A glutamate on one of the target's helices sits among the side chains of a lysine, an arginine and a tyrosine from the starting binder. The target is a sugar ABC transporter protein from Pseudomonadota, possibly just one domain of it, and the binder is a 63-residue miniprotein.

Target sequence: MFYIVECSYNAPESEAEWNAFYSQQKLPALISVAGFTTSQRFRAVKSGCPVYLAIHTINDANILSSEDYRLKGGGNFSRWQVCITDWHRNLYEGEGLAPAISSDEILLLSAKPIDFLETELGYQGLEMHAVGLDKSPNYRVAYVLPVEMASLFTDMSGVYLYEPLTPQLQSAEKGKP

Starting binder: GEEEEEERKFRYLARQLRRLVRKTSNTSLIRRIIDRLLRRYASDGSEAARRFRRILRELIAQL

The two are predicted to dock like this:
Amino acid sequence: MFYIVECSYNAPESEAEWNAFYSQQKLPALISVAGFTTSQRFRAVKSGCPVYLAIHTINDANILSSEDYRLKGGGNFSRWQVCITDWHRNLYEGEGLAPAISSDEILLLSAKPIDFLETELGYQGLEMHAVGLDKSPNYRVAYVLPVEMASLFTDMSGVYLYEPLTPQLQSAEKGKP
Amino acid sequence: GEEEEEERKFRYLARQLRRLVRKTSNTSLIRRIIDRLLRRYASDGSEAARRFRRILRELIAQL
């Protein structure tokens, strides 16, 4: 199950400090929550969507109602909360773990499958169907591409590009029942 | 028909590949993509596919 958190930030003077907090404190705290298996942060490289995105792999939706999640900073941005805009949270069904995006790769999120990526270029799409929280968008497909391919999609409607802000964090207890 | 649809696809792919060649110096990525497309269309005897393969070989030569 994928947990995707999107937001933007409206205070340029503190944005660098907030990003450092999120990447260096909040994200490591979240990956330590029982049932979080992977976590990674991203920044949008196109306009038309929230600027920041985090993808988590979690075991089930009940983890987001757990005390462990709440105590480890789940569901809020602490003292920076007043600067958070465009805040969206979605739960998606999909196969396996969220893909790890390396520094020479880019994450593409699309409203629908991109036939030439799959058919002509052989990139597999990871389909995601909304099952909880906002349920908007209801459907997404993810592609992991070499960063150089970003230029092919700068003008494509319904397609958004994300560069990694962190490596993918993995739980020490990954796959534990 | 089918030939017109294939011709539009090849023009689109060629345009995207030219943009990629113009925007990056990662020649190993470009060669990998072109080699895949040459293999995919190797047995396509249509005039559109022959023109497309010629464009692909020209792009490789420019790397």

That glutamate is E120. Nearby, the target offers nonpolar F116, L121, P146 and L152, and another glutamate, E148. Residues numbered above 100 are the target's, and the rest are the binder's. Every structure and binding effect here is a model's prediction, not an experimental finding. Each mutant is made from, and compared with, the best design so far, which we call the template.

## Positions 9, 20 and 36

On the binder's first helix, K9 forms a salt bridge with E120 and L20 rests against E148. On the second, R36 touches L121 and hydrogen-bonds to the backbone of E120 and L121. Do K9R, L20F and R36W reduce the binder's hold?

Yes, the predicted hold is greatly reduced, and the mutant cannot be placed reliably. Tryptophan cannot reproduce arginine's hydrogen bonding, a plausible cost, though any of the edits could contribute.

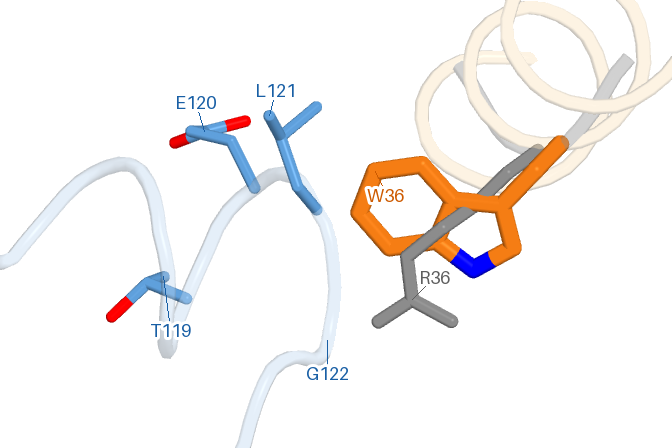
R36W, laid onto the earlier design's pose near target T119, E120, L121 and G122, with the old side chain gray, the new one orange and target residues blue. Throughout, dashed lines are the polar contacts of just the one model drawn; the text goes by what most predictions agree on, which may be fewer bonds.

## Positions 23 and 26

K23 grazes S151, while N26, in the loop between the helices, hydrogen-bonds to E148. If we can afford only mutants that improve binding, does K23V with N26A qualify?

It doesn't; predicted binding goes down, and the binder's position becomes uncertain. Both edits remove polar groups, but we cannot tell which matters.

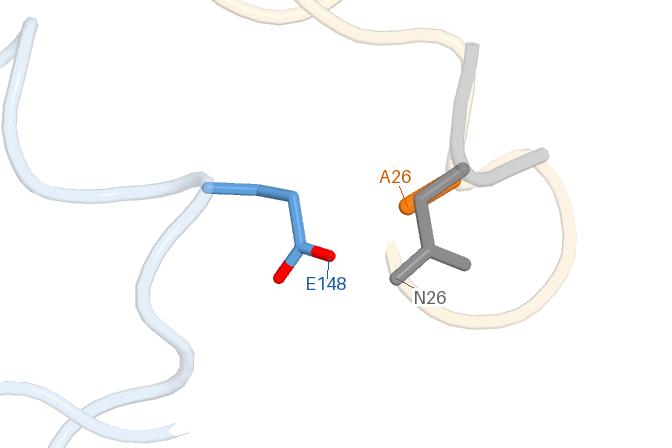
N26A beside target E148.

## Positions 32, 36 and 41

On the second helix, R32 brushes Y123 and P146, R36 bonds to the target's backbone, and Y41 hydrogen-bonds to E120. Do R32W, R36K and Y41F damage the interface?

Yes, binding is predicted to suffer, and no dependable arrangement emerges. Phenylalanine lacks tyrosine's hydroxyl and lysine has less hydrogen-bonding capacity than arginine, so lost polar contacts are a reasonable suspicion.

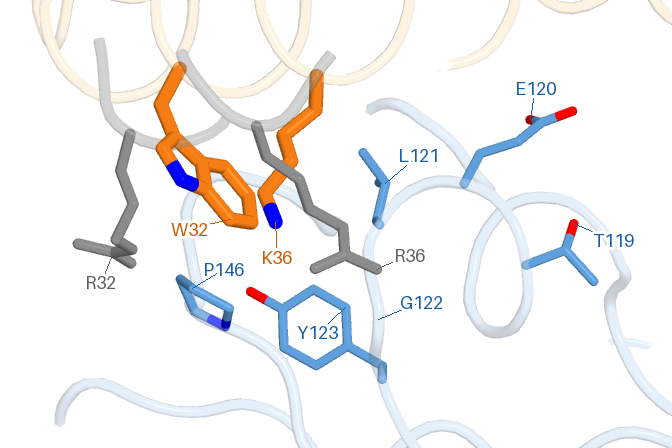
R36K and R32W with target T119, E120, L121, G122, Y123 and P146.

## Position 16

Q16, on the first helix, lies against L152. Does Q16D weaken or strengthen the association?

It weakens it sharply in the model, which finds no convincing placement. This edit stands alone, so the loss belongs to it. A short, charged side chain probably suits neither the nonpolar leucine nor the acidic site around it.

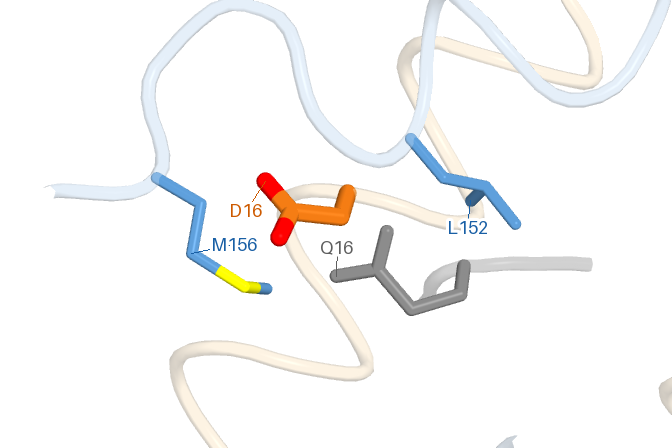
Q16D near target L152 and M156.

## Positions 12, 20 and 29

Y12 lies against F116, L20 against E148, and L29, early in the second helix, against P146. Do Y12N, L20Q and L29E loosen the hold?

Yes, the computed hold is far weaker, with the binding geometry unresolved. All three edits trade hydrophobic surface for polar groups, which may undo the packing, though their shares cannot be separated.

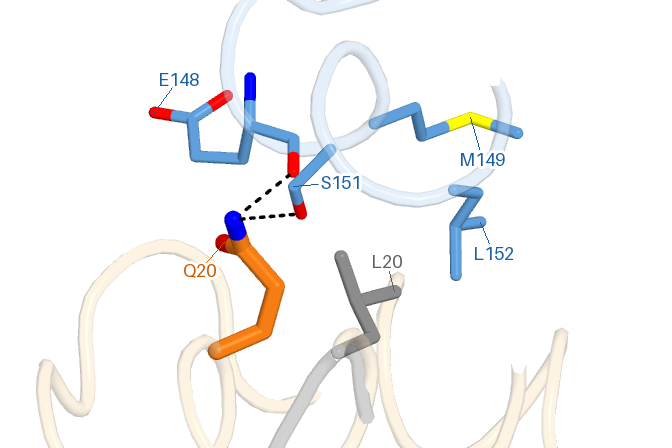
L20Q among target E148, M149, S151 and L152.

## Position 12

Y12 meets the aromatic ring of F116, and Y12F removes only its hydroxyl. Does this mutant earn a place in our budget?

It does; predicted binding goes up. F12 keeps the contact with F116, suggesting that the ring is the useful part and that a hydroxyl is unwelcome in these nonpolar surroundings. Y12F enters the template.

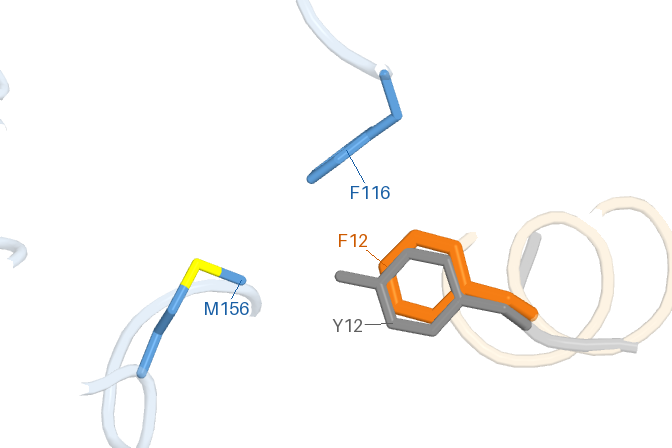
Y12F with target F116 and M156.

## Positions 26, 37 and 40

N26 hydrogen-bonds to E148, and L37, on the second helix, touches E120 and L121. R40 forms a salt bridge with E120 and bonds to the backbone of T119. Do N26H, L37V and R40K harm the interface?

Yes, modelled binding suffers badly, and the complex is too uncertain to read. Valine has less reach than leucine, and lysine may not serve both of arginine's partners, but no edit is isolated.

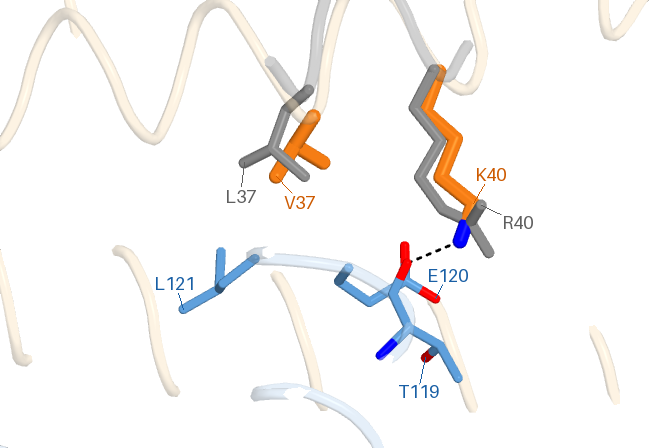
R40K and L37V near target T119, E120 and L121.

## Positions 9 and 29

K9 pairs with E120, while L29 touches P146 and E148 in this template. Which way do K9A and L29F move the association?

They weaken it greatly in the prediction, leaving no trustworthy placement. Alanine cannot make the salt bridge, and phenylalanine may be too bulky beside P146. Either could be responsible.

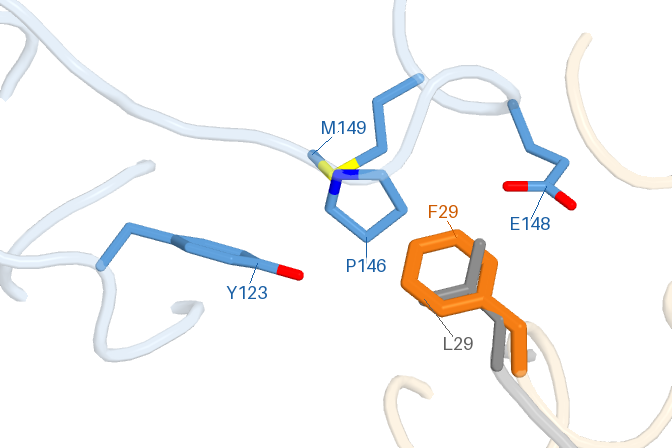
L29F among target Y123, P146, E148 and M149.

## Positions 16, 26 and 41

Q16 now only skims L152, N26 hydrogen-bonds to E148, and Y41 touches and hydrogen-bonds to E120. Do Q16M, N26A and Y41H reduce the hold?

No, the predicted hold becomes firmer. M16 reaches F116, L121 and L152, A26 touches E148 without a hydrogen bond, and H41 preserves the bond to E120. Methionine filling a nonpolar patch is an attractive explanation, although the gain belongs to the three together. All join the template.

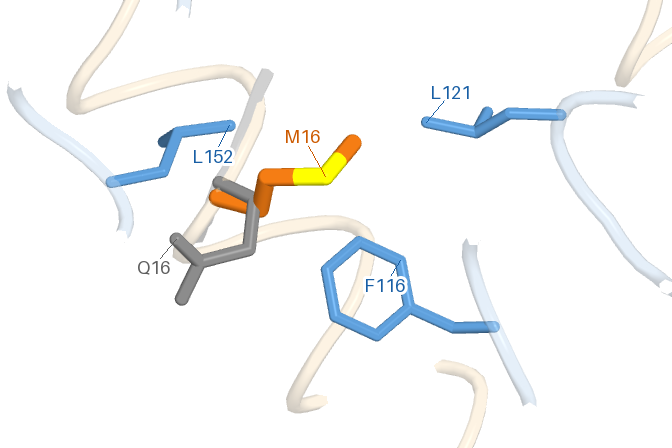
Q16M with target F116, L121 and L152.

## Positions 19 and 25

R19, on the first helix, bonds to the backbone of S151 and leans on L152. S25, in the loop, makes no lasting target contact. Does R19K with S25G qualify as an improvement?

It qualifies; computed binding rises. K19 keeps the same contacts and G25 gains none, so contacts do not explain the result. Glycine might ease the turn between helices, but that is conjecture. Both edits are carried forward.

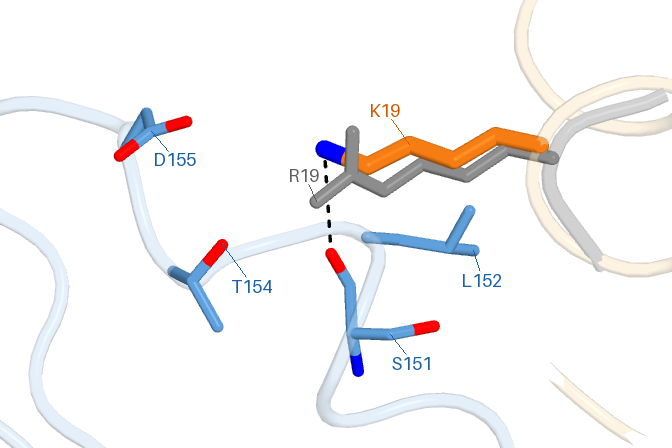
R19K near target S151, L152, T154 and D155.

## Position 29

L29 rests on P146. Does L29N, similar in size but polar, damage the interface?

Yes, predicted binding suffers severely. Yet N29 still touches P146 and adds a hydrogen bond to E148, while the binder's T27 replaces A26 against that glutamate. The new bond probably cannot repay the loss of leucine's hydrophobic surface and the disturbance to the loop.

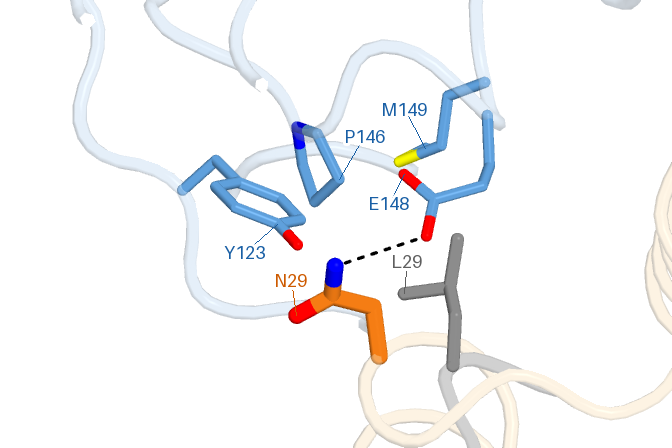
L29N among target Y123, P146, E148 and M149.

## Positions 12 and 23

F12 lies against F116, and K23 now rests on S151. Do F12V and K23S weaken or strengthen the association?

They weaken it in the model. V12 loses steady contact with the target, while S23 hydrogen-bonds to S151. Valine seems too short to replace the ring, though losing the lysine may also matter, since K23V appeared in a weaker mutant too.

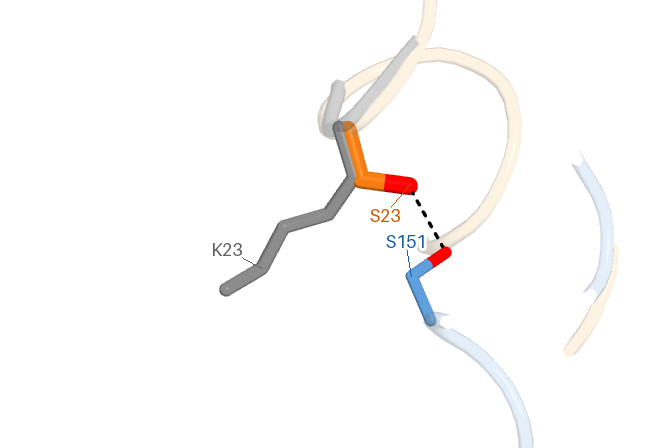
K23S beside target S151.

## Position 44

D44 sits in a loop after the second helix, without persistent target contact. Does D44S reduce the hold?

No, the predicted hold is essentially unaffected. S44 also stays clear of the target, which probably explains the indifference. The template keeps D44.

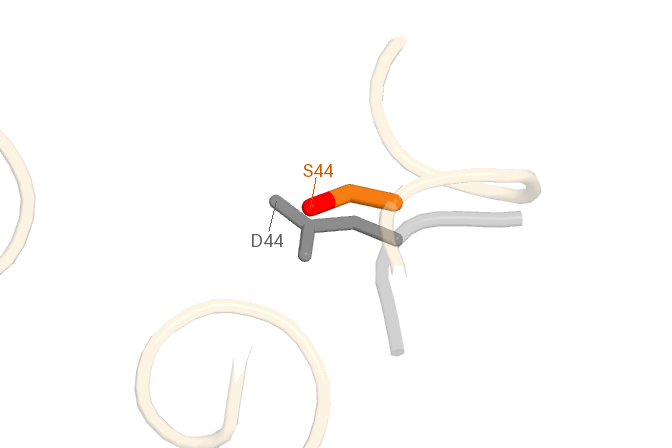
D44S, with no target residue close enough to be drawn.

## Position 29 and valine

L29 meets P146, and L29V shortens it while keeping it nonpolar. Is this mutant worth our budget?

It isn't; predicted binding falls, though less than with asparagine. V29 touches P146 and E148, but K19 loses its contact with L152 and A26 its contact with E148. Leucine's shape, as well as its hydrophobicity, appears to help seat the binder.

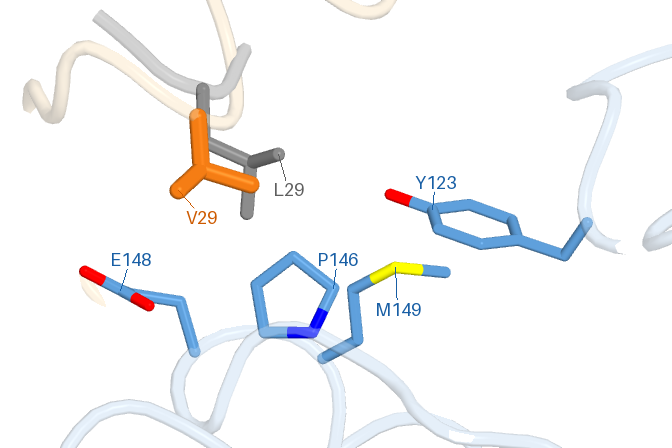
L29V among target Y123, P146, E148 and M149.

## Positions 9 and 29 revisited

K9 lies along E120 and forms a salt bridge with it, while L29 covers P146. Do K9I and L29D hurt the interface?

Yes, binding is expected to suffer heavily, and the model cannot settle on a placement. One edit removes a favorable charge pair and the other brings a negative charge near E148, so both are suspects.

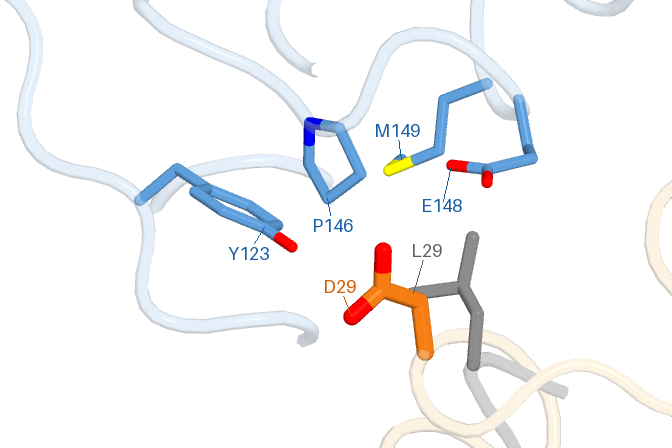
L29D, laid onto the earlier design's pose near target Y123, P146, E148 and M149.

## Position 13

L13, on the first helix, touches F116 and E120. Does L13M strengthen or weaken the association?

It weakens the predicted association. M13 keeps both partners and R40 gains contact with T119, but M16 loses L121 and the loop residue T24 loses E148. Exchanging branched leucine for longer, flexible methionine may shift the fit well beyond the edit itself.

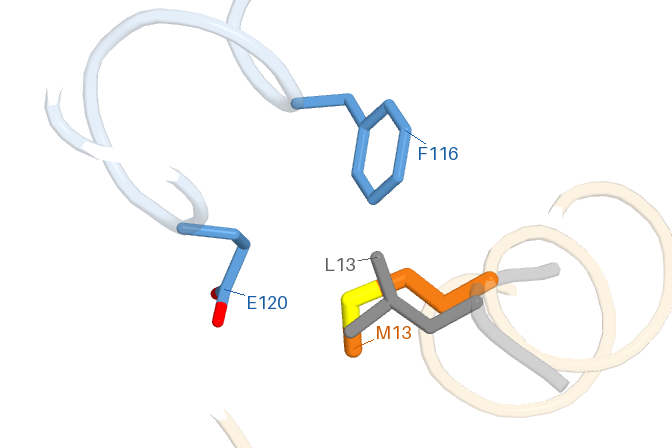
L13M with target F116 and E120.

## Positions 24, 29 and 37

T24 touches E148, L29 touches P146, and L37 lies against E120 and L121. Do T24V, L29F and L37Q loosen the hold?

Yes, the modelled hold is much reduced, with no credible geometry to inspect. Phenylalanine may crowd P146, and glutamine puts a polar group against L121. Neither is tested alone, nor is the loss of threonine's hydroxyl.

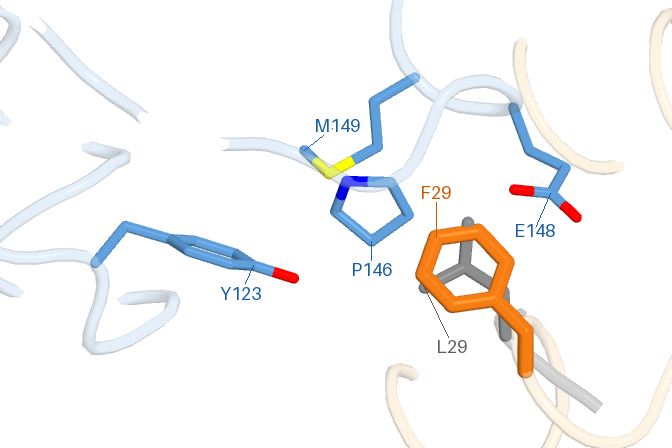
L29F near target Y123, P146, E148 and M149.

## Positions 26 and 32

A26 touches E148, and R32 has no steady partner on the target. Does A26N with R32Y make the cut?

It doesn't; predicted binding drops. N26 regains its hydrogen bond to E148, K19 adds contact with S151, L20 meets M149, and Y32 stays off the target. These contacts do not explain the decline, but they show that restoring a hydrogen bond need not improve a design.

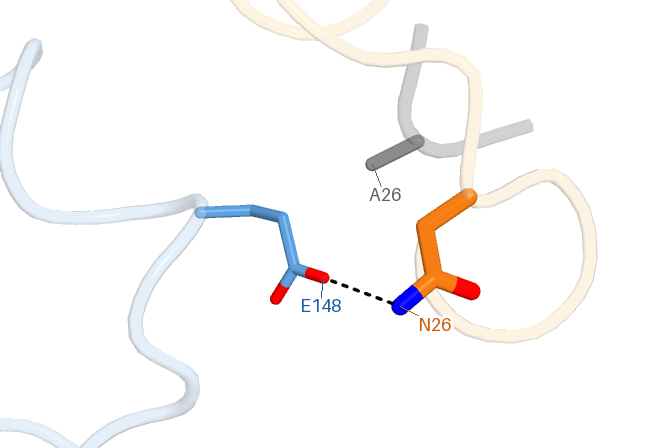
A26N beside target E148.

## What this target wants

The best design carries Y12F, Q16M, R19K, S25G, N26A and Y41H. It is predicted to bind far better than the start, with a confidently modelled interface.

Final binder: GEEEEEERKFRFLARMLRKLVRKTGATSLIRRIIDRLLRRHASDGSEAARRFRRILRELIAQL

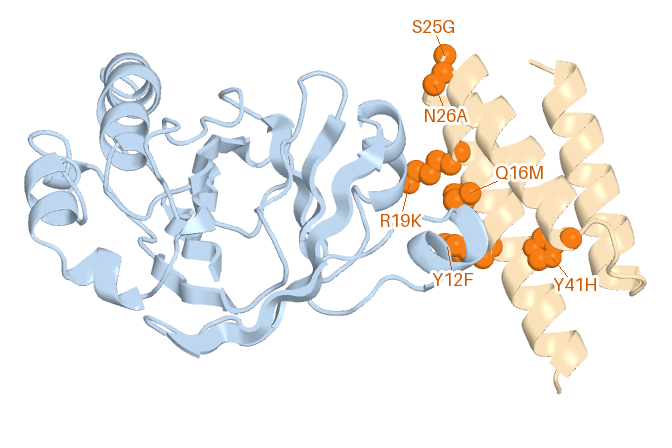
The whole final complex, with the target pale blue, the binder pale orange and side chains that differ from the start as orange spheres.

The predictions favor nonpolar side chains over the target's F116, L121 and L152: a phenylalanine ring at binder position 12, leucine at 13 and a long methionine at 16, flanked by L20 and L37. Aspartate at 16 is strongly disfavored. Against P146 they favor L29, since every mutant replacing it fares worse, including those with asparagine or valine alone.

Around E120, they favor positive charges and hydrogen-bond donors: K9 and R40 for salt bridges, H41 for a hydrogen bond, and R36 for the target's backbone. This evidence is less direct, because these positions change only alongside others. Near S151 and E148, the favored design has K19, K23, T24 and a small A26, and needs no hydrogen bond to E148. Position 44 tolerates serine.

The predictions argue against polar or acidic groups on the nonpolar contacts, against shortening side chains that already fit, and against giving up hydrophobic packing to gain a hydrogen bond.